Designing an antibody Fv against FliT from Chitinibacter

The binder covered a mostly helical surface of the flagellar protein FliT, where charged and polar side chains lay among small hydrophobic ones and a glutamate sat in an adjoining loop. All structures and binding outcomes described here were computed, not measured.

Target sequence, possibly one domain of the protein: MAVFEQTIAAHCALQQQLEYTLTLARTEQWDELHERVPALVAQMQSLPVALGGLNPAQQQQLAVCIQRTDELIQALQPVLQNWQTELARLLSNLNTEQKVHNAYQVRF

Starting Fv: VH: EVQLVESGGGLVQPGGSLRLSCAASGFTLSGYRIHWVRQAPGKGLEWVASIFPKSGRTYYADSVKGRFTISADTSKNTAYLQMNSLRAEDTAVYYCARANKEGALDYWGQGTLVTVSS VL: DIQMTQSPSSLSASVGDRVTITCRASQSIYFLLAWYQQKPGKAPKLLIYSTDNLESGVPSRFSGSRSGTDFTLTISSLQPEDFATYYCQQDYGNVYTFGQGTKVEIK

Predicted starting complex, target first:
């Protein structure tokens, strides 16, 4: 599979995971969200970076694909802030903020 | 199937209080964000408040902050809107609505009328 | 709060006409906009969520689109049952806001 097709496929797979993550956050399923975030972050970090040698049609297809991925990431920002607020509240109730923070491996 | 039924509307004097109820059936309240939306006679829709019943987290429109309190009782599958310090501009039909997993309001009740008048 | 500016406030159209209604957000809300239909004496009904996704049971003559912060509801061929008031609503923020509505009337 050529690098271009692999890049499109990686964005499509990530978009599916981001859509599911958004539904988890919007329904406050924080425990499942916590369990899935490390894999999501690894998937985002594995995206191919800059591609050279694309024809105009490939450039347009990739731009549309990247824009969709970016918009899903941006849609997550307000709801993930709600999760951070809830986590801080739960941590204050447990008197061990550092222990619970280390158990939740959250990256934004 | 999925239903939301509002009750508790009526006539109240300015400065008075009223509590609205939103009884849910066909789904478990704790799994969904629940909203109150109002509509003054002949006017458009105005979002009022929402609650995530599982956590109790709430949000309010600026026009009602400090006066209205949204709450939920998951054991009764019911949400509430406590309205205090009512004003004439609070006169409206009040709808209860459920957000789908995408955030949009997919099910609405029929509404209950609140009239604030001397 | 995110302001939603809807236009026009009313329009007159005939059965079969193509109708467009626009809604502008005061800041980026990305794709997070819904459209509702309301008939007199009835609760609003969800038509479209997340810009362009039709709610189950909504006819395919309804469609949504977006350009930046400008959103458009299109009815490709207006039917007698489509005379109603239409509202946009953003759900990007924790506080929701509606547009002021567009009344679609028979010409």
């Amino acid at each position: 599979m050529a690098v271009f097709e692999q890049t499109i496929a990686a964005h499509c797979a990530l978009q599916q995971q981001l859509e599911y993550t958004l539904t988890l956050a919007r329904t406050e399923q924080w425990d499942e969200l916590h369990e899935r975030v490390p894999a999501l972050v690894a998937q985002m970090q594995s995206l191919p970076v800059a591609l050279g040698g694309l024809n105009p049609a490939q450039q347009q297809q990739l731009a549309v694909c990247i824009q969709r991925t970016d918009e899903l990431i941006q849609a997550l920002q307000p709801v993930l802030q709600n999760w951070q607020t809830e986590l801080a509240r739960l941590l204050s109730n447990l008197n061990t903020e550092q222990k619970v923070h280390n158990a939740y491996q959250v990256r934004f | 199937e999925v239903q939301l039924v509002e009750s508790g509307g009526g006539l109240v004097q300015p400065g008075g209080s009223l509590r609205l109820s939103c009884a849910a059936s066909g789904f478990t309240l704790s799994g969904y964000r629940i909203h109150w939306v109002r509509q003054a006679p002949g006017k458009g829709l105005e979002w009022v408040a929402s609650i995530f019943p599982k956590s109790g987290r709430t949000y309010y429109a600026d026009s009602v902050k400090g006066r209205f309190t949204i709450s939920a009782d998951t054991s009764k599958n019911t949400a509430y809107l406590q309205m205090n310090s009512l004003r004439a501009e609070d006169t409206a039909v009040y709808y209860c609505a459920r957000a789908n997993k995408e955030g949009a309001l997919d099910y609405w009740g029929q509404g209950t009328l609140v009239t604030v008048s001397s | 709060d995110i302001q939603m500016t809807q236009s026009p406030s009313s329009l007159s159209a005939s059965v079969g006409d193509r109708v467009t209604i626009t809604c502008r957000a005061s800041q980026s809300i990305y794709f997070l906009l819904a459209w509702y239909q309301q008939k007199p004496g009835k609760a609003p009904k969800l038509l479209i969520y997340s810009t362009d996704n039709l709610e189950s049971g909504v006819p395919s003559r309804f469609s949504g689109s977006r350009s930046g912060t400008d959103f458009t509801l299109t009815i490709s061929s207006l039917q007698p049952e489509d005379f109603a008031t239409y509202y946009c609503q953003q759900d990007y923020g924790n506080v929701y806001t509606f547009g002021q509505g567009t009344k679609v009337e028979i010409k």

The prefixes H: and L: mark the binder's heavy and light chains, and residues without a prefix belong to the target. Numbering runs sequentially along each chain. Each design was built from the current lead, initially the starting Fv, and compared with it.

The first design had leucine in place of H:Phe52, a CDR-H2 residue that rested against Glu28 in the target's loop. Predicted binding was reduced, and the complex could not be modelled reliably. A flat aromatic ring probably covered this spot better than a smaller, branched side chain.

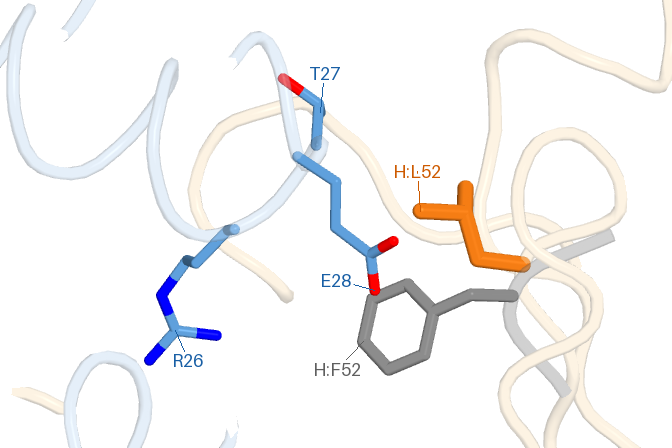
Leucine in place of H:Phe52 near Arg26, Thr27 and Glu28, with the old side chain gray, the new one orange and target residues blue. These views use one predicted model apiece and draw its polar contacts as dashes; the description keeps to bonds found in a majority of the models.

Next came leucine in place of H:Arg57, also in CDR-H2. The arginine formed a salt bridge with Glu28, lay against Asn82 and hydrogen-bonded to that residue's backbone. This design ranked far lower, with an uncertain placement. Leucine can supply neither charge nor side-chain hydrogen bonds, which likely suited this polar patch poorly.

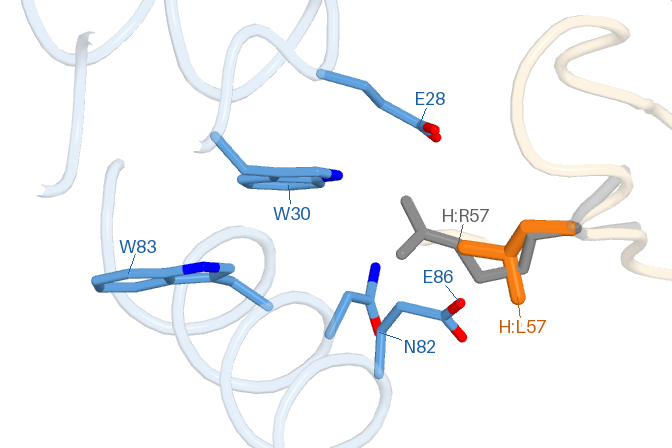
Leucine in place of H:Arg57, with Glu28, Trp30, Asn82, Trp83 and Glu86.

Serine in place of H:Arg57 altered the same link to Glu28 and Asn82. It was predicted to impair binding severely, again without a dependable model. Although polar, serine may have been too short to reach either partner.

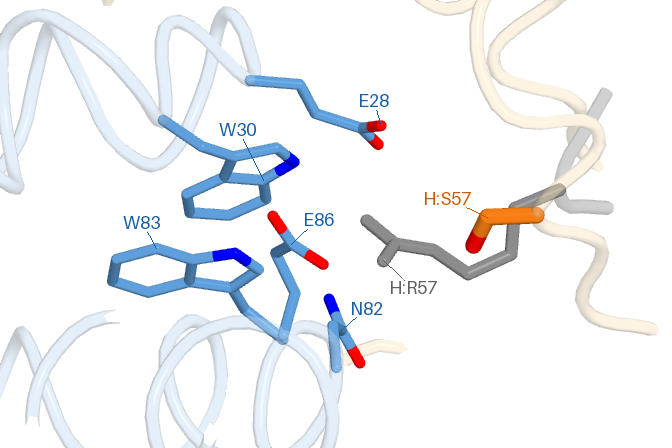
Serine in place of H:Arg57, with Glu28, Trp30, Asn82, Trp83 and Glu86.

In CDR-L1, phenylalanine in place of L:Leu32 enlarged a side chain that sat against Ala75. The mutation was expected to reduce affinity sharply, and the binding arrangement became uncertain. An alanine lets a partner approach its helix closely, so there may have been little room for a ring.

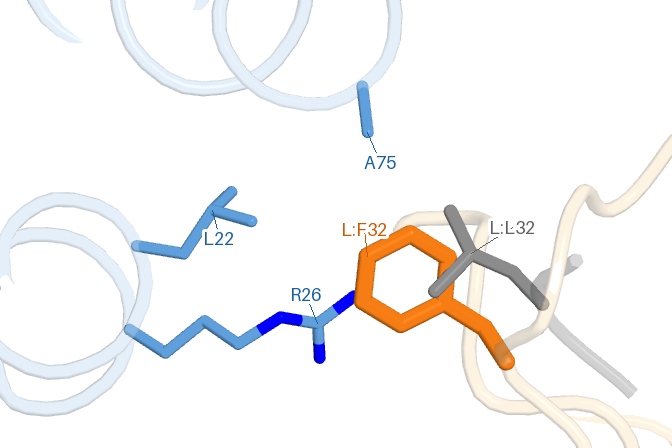
Phenylalanine in place of L:Leu32, with Leu22, Arg26 and Ala75.

The next design combined proline in place of H:Arg57, the partner of Glu28 and Asn82, with aspartate in place of L:Tyr92, which lay against Pro78 from CDR-L3. It ranked far lower and gave no trustworthy complex. Proline lacks arginine's polar groups, and aspartate is a poor match for a nonpolar proline ring, so either could have been responsible.

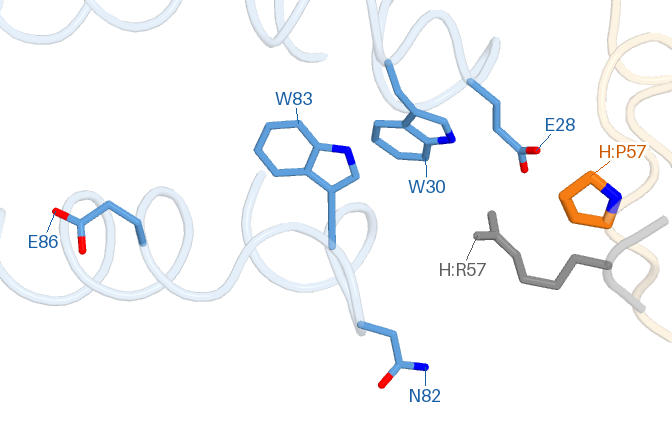
Proline in place of H:Arg57, with Glu28, Trp30, Asn82, Trp83 and Glu86.

Another design brought together proline in place of H:Tyr32, isoleucine in place of H:Pro53, asparagine in place of H:Arg57 and aspartate in place of H:Glu102. The tyrosine and proline had no lasting target contact, the arginine held Glu28 and Asn82, and the glutamate's backbone hydrogen-bonded to Arg26. Predicted binding was improved, making this the current lead.

The backbones of H:Ile53 and H:Lys54 now hydrogen-bonded to Glu28, H:Lys54 also bonded to that residue's backbone, and H:Phe52 reached Asn82. H:Asn57 only grazed Asn82 and Thr85, H:Asp102 kept the bond to Arg26, and H:Pro32 made no steady contact. L:Asp91 lost its salt bridge with Arg26. Replacing a proline frees a backbone NH, so the new hold on Glu28 may have compensated for the missing arginine, though no mutation could be credited alone.

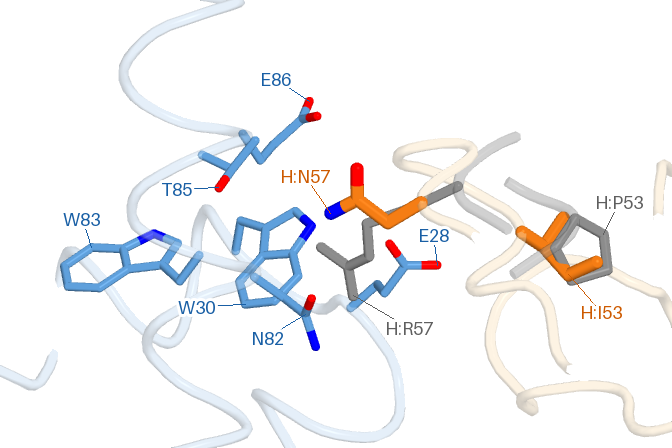
Asparagine in place of H:Arg57 and isoleucine in place of H:Pro53, with Glu28, Trp30, Asn82, Trp83, Thr85 and Glu86.

On this lead, leucine in place of H:Phe52 was paired with leucine in place of H:Tyr59. The phenylalanine touched Glu28 and Asn82, and the tyrosine hydrogen-bonded to Asn82. Predicted binding was greatly reduced, with no reliable placement. Losing both aromatic residues probably left Asn82 poorly supported.

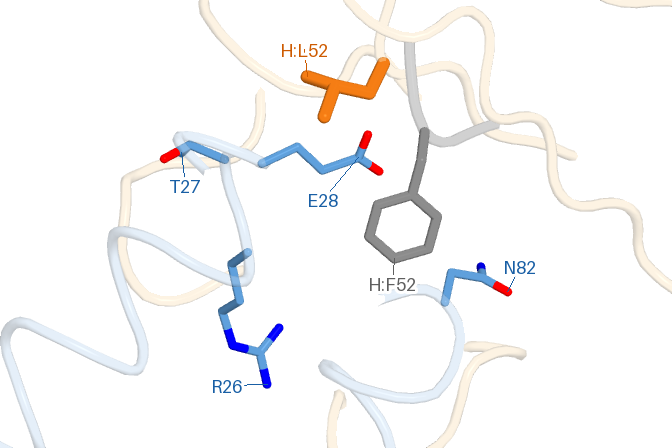
Leucine in place of H:Phe52, with Arg26, Thr27, Glu28 and Asn82.

Leucine in place of H:Phe52 was then tested alone at that contact with Glu28 and Asn82. The design ranked lower, and its arrangement remained uncertain. The drop was smaller than for the pair, suggesting that H:Tyr59 contributed too, perhaps through its hydroxyl.

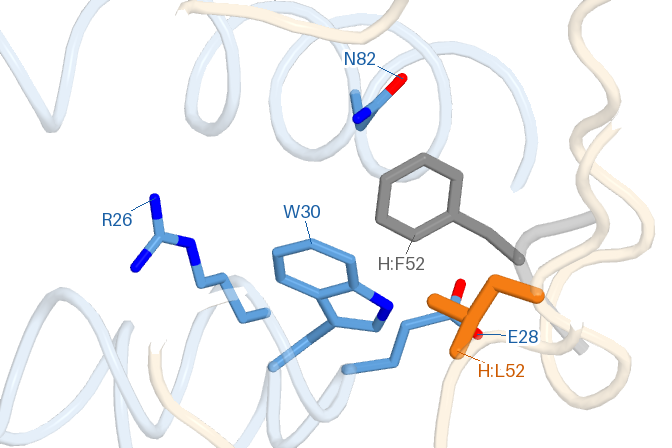
Leucine in place of H:Phe52, overlaid on the earlier design's pose, with Arg26, Glu28, Trp30 and Asn82.

Lysine in place of H:Ser55 changed a CDR-H2 residue that hydrogen-bonded to Glu28 through both backbone and side chain and touched Glu86. It was predicted to impair binding badly, and the complex was poorly defined. A positive charge might seem attractive between glutamates, but a short hydroxyl side chain probably fitted the close geometry better.

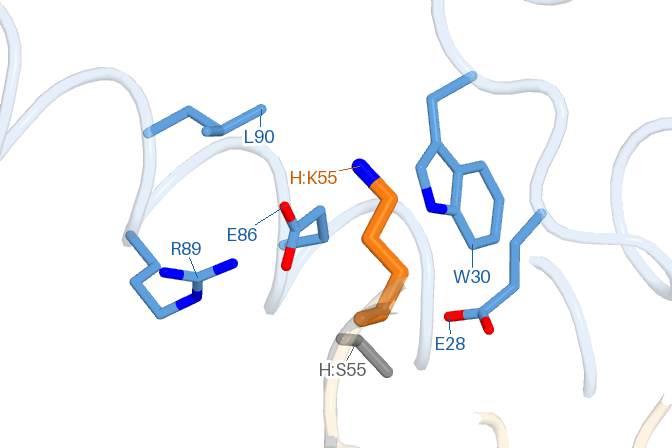
Lysine in place of H:Ser55, overlaid on the earlier design's pose, with Glu28, Trp30, Glu86, Arg89 and Leu90.

The following design had asparagine in place of H:Gly31 and arginine in place of H:Lys101. The glycine in CDR-H1 brushed Arg26, Thr27 and Glu28, while the lysine in CDR-H3 leaned on Thr23. Expected affinity fell steeply, and no dependable model emerged. Both mutations added bulk near the target, so crowding at either site was plausible.

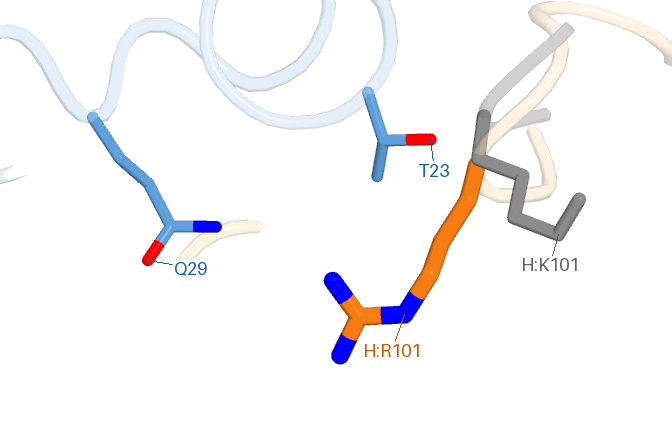
Arginine in place of H:Lys101, with Thr23 and Gln29.

Proline in place of H:Lys101, the neighbor of Thr23, was then combined with glycine in place of H:Ala104, which had no steady target contact. The pair was expected to enhance affinity and was carried forward. H:Pro101 nestled against Thr23 and Thr27 and bonded to Arg26 through its backbone, while H:Gly104 made no lasting contact. H:Asp102 lost its bond to Arg26, and contacts of H:Ser55 with Glu86 and L:Tyr92 with Ala75 lapsed. A compact ring may have suited the threonines, although the glycine could also have helped shape CDR-H3.

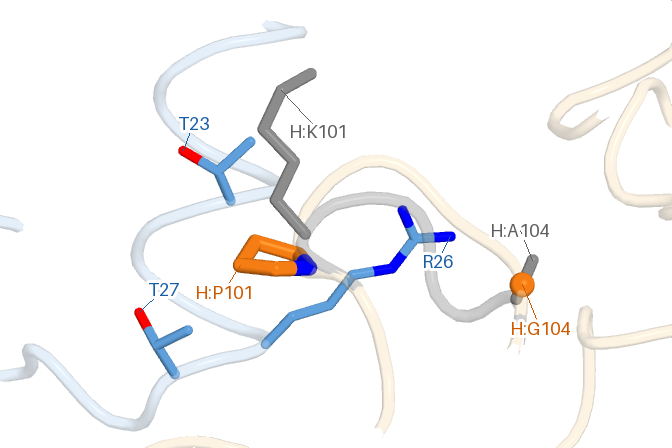
Proline in place of H:Lys101 and glycine in place of H:Ala104, with Thr23, Arg26 and Thr27.

Leucine in place of H:Asp106 altered a CDR-H3 position with no stable target contact. This design ranked higher and became the current lead. The leucine did not engage the target either, but H:Asp102 regained its bond to Arg26 and H:Ser55 touched Glu86 again. The effect was presumably indirect, perhaps through loop shape.

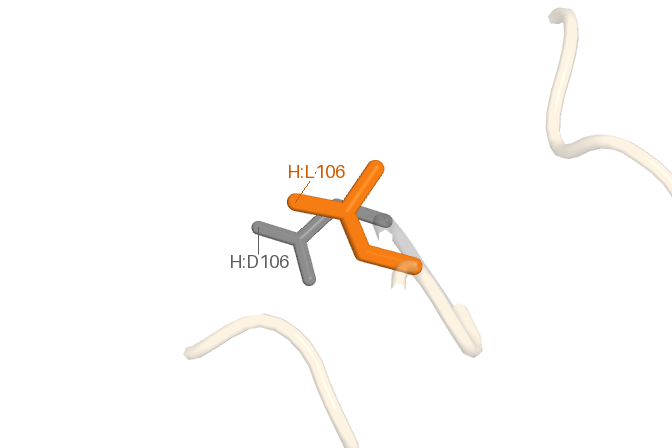
Leucine in place of H:Asp106, with no target residue close enough to be drawn.

Leucine in place of H:Phe52, still the neighbor of Glu28 and Asn82, was tried on this lead too. Predicted binding was reduced. The leucine kept Glu28 but missed Asn82, and the newly regained contacts of H:Ser55 and H:Asp102 disappeared. This suggested that the ring spanned the target's loop and helix in a way leucine could not.

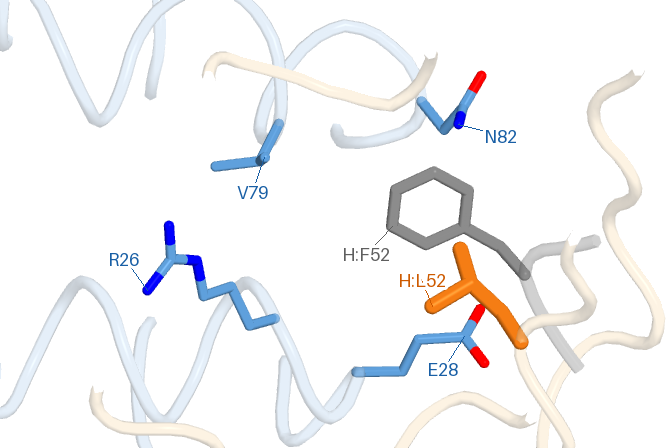
Leucine in place of H:Phe52, with Arg26, Glu28, Val79 and Asn82.

Tryptophan in place of H:Arg33 changed a CDR-H1 residue that made no consistent target contact. The design ranked far lower and could not be placed with confidence. Contacts did not explain this, though the bulky ring or lost charge may have disturbed neighboring loops.

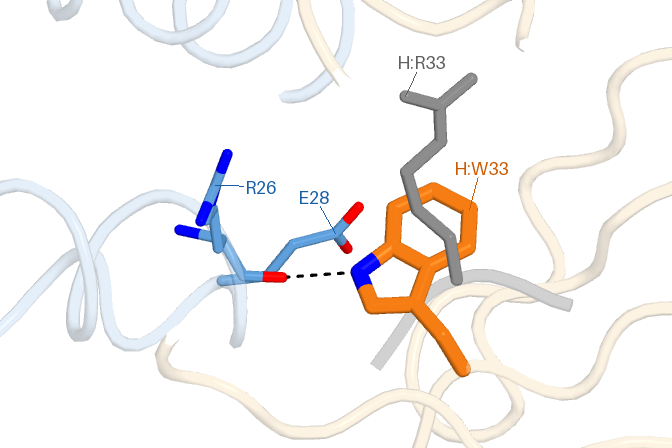
Tryptophan in place of H:Arg33, with Arg26 and Glu28.

A further design carried asparagine in place of H:Ser30, leucine in place of H:Phe52, aspartate in place of H:Ser55 and proline in place of L:Tyr92. H:Ser30 skimmed Thr27, H:Phe52 touched Glu28 and Asn82, H:Ser55 engaged Glu28 and Glu86, and L:Tyr92 lay on Pro78. The combination was predicted to impair binding heavily, with no reliable structure. Beyond the leucine's earlier cost, aspartate may have been repelled by the glutamates, but individual effects could not be separated.

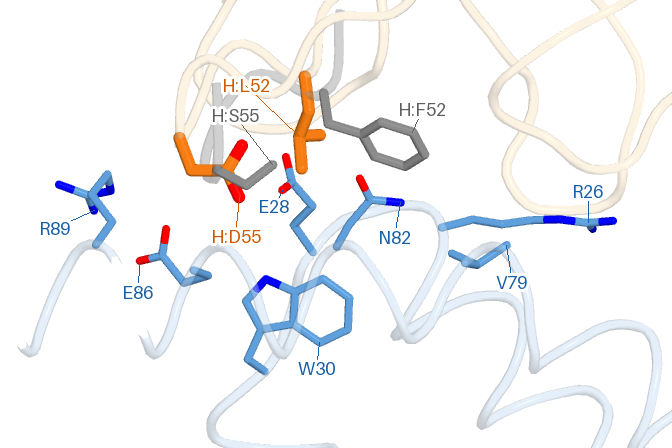
Aspartate in place of H:Ser55 and leucine in place of H:Phe52, overlaid on the earlier design's pose, with Arg26, Glu28, Trp30, Val79, Asn82, Glu86 and Arg89.

At the base of CDR-H3, threonine in place of H:Ala99 changed another residue without a steady target contact. Predicted binding was improved, and this became the current lead. The threonine formed no lasting contact itself, but H:Phe52 now also touched Val79. The larger side chain may have adjusted how the loops sat together.

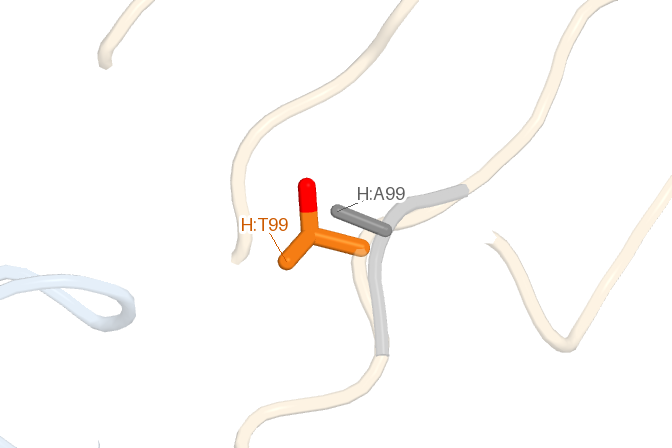
Threonine in place of H:Ala99, with no target residue close enough to be drawn.

Tyrosine in place of L:Phe31 added a hydroxyl to a CDR-L1 ring lying against Arg68, Glu71, Leu72 and Ala75. The mutation was expected to reduce affinity substantially. The tyrosine kept Glu71, Leu72 and Ala75 but lost Arg68. Its hydroxyl may have been hard to accommodate, although the contact change alone seemed small for such a drop.

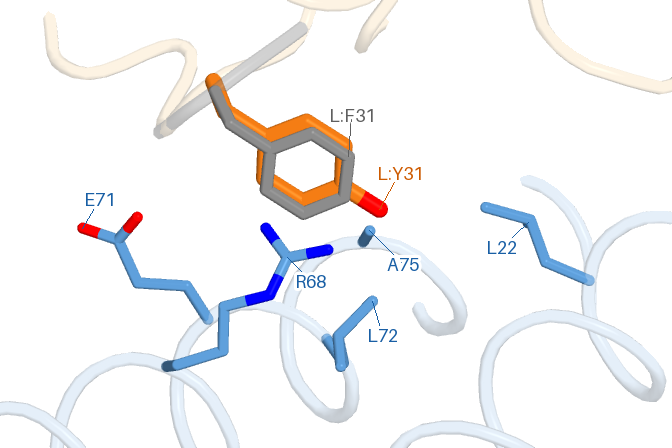
Tyrosine in place of L:Phe31, with Leu22, Arg68, Glu71, Leu72 and Ala75.

The best design overall was the lead that introduced H:Thr99. It also carried H:Pro32, H:Ile53, H:Asn57, H:Pro101, H:Asp102, H:Gly104 and H:Leu106. It ranked far higher than the starting Fv, and its interface was predicted with confidence.

Best design: VH: EVQLVESGGGLVQPGGSLRLSCAASGFTLSGPRIHWVRQAPGKGLEWVASIFIKSGNTYYADSVKGRFTISADTSKNTAYLQMNSLRAEDTAVYYCARTNPDGGLLYWGQGTLVTVSS VL: DIQMTQSPSSLSASVGDRVTITCRASQSIYFLLAWYQQKPGKAPKLLIYSTDNLESGVPSRFSGSRSGTDFTLTISSLQPEDFATYYCQQDYGNVYTFGQGTKVEIK

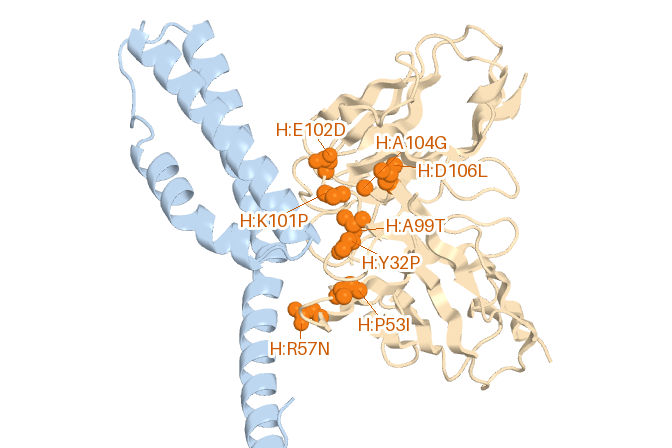
The whole final complex, with the target pale blue, the binder pale orange and side chains that differ from the start as orange spheres.

Against this target, the predictions favored a close hold on Glu28 through the backbone of H:Ile53 and H:Lys54 and the small hydroxyl side chain of H:Ser55. They favored phenylalanine at H:52, spanning Glu28, Val79 and Asn82, with hydrogen-bonding partners for Asn82 in H:Asn57, H:Tyr59 and L:Asn94. Compact H:Pro101 suited Thr23 and Thr27, and CDR-H3 backbone groups served Arg26. On the light chain, the preferred residues were phenylalanine at L:31 and leucine at L:32 around Ala75. L:Tyr92 on Pro78, L:Tyr30 on Glu71 and Gln74, and the salt bridge from L:Arg66 to Glu71 persisted, though none was tested alone.

The predictions disfavored leucine at H:52, lysine at H:55, tryptophan at H:33, larger side chains at L:31 or L:32, and replacing H:Arg57 with leucine or serine alone. They also favored attention to supporting positions, since H:Thr99 and H:Leu106 each improved predicted binding without steadily touching the target.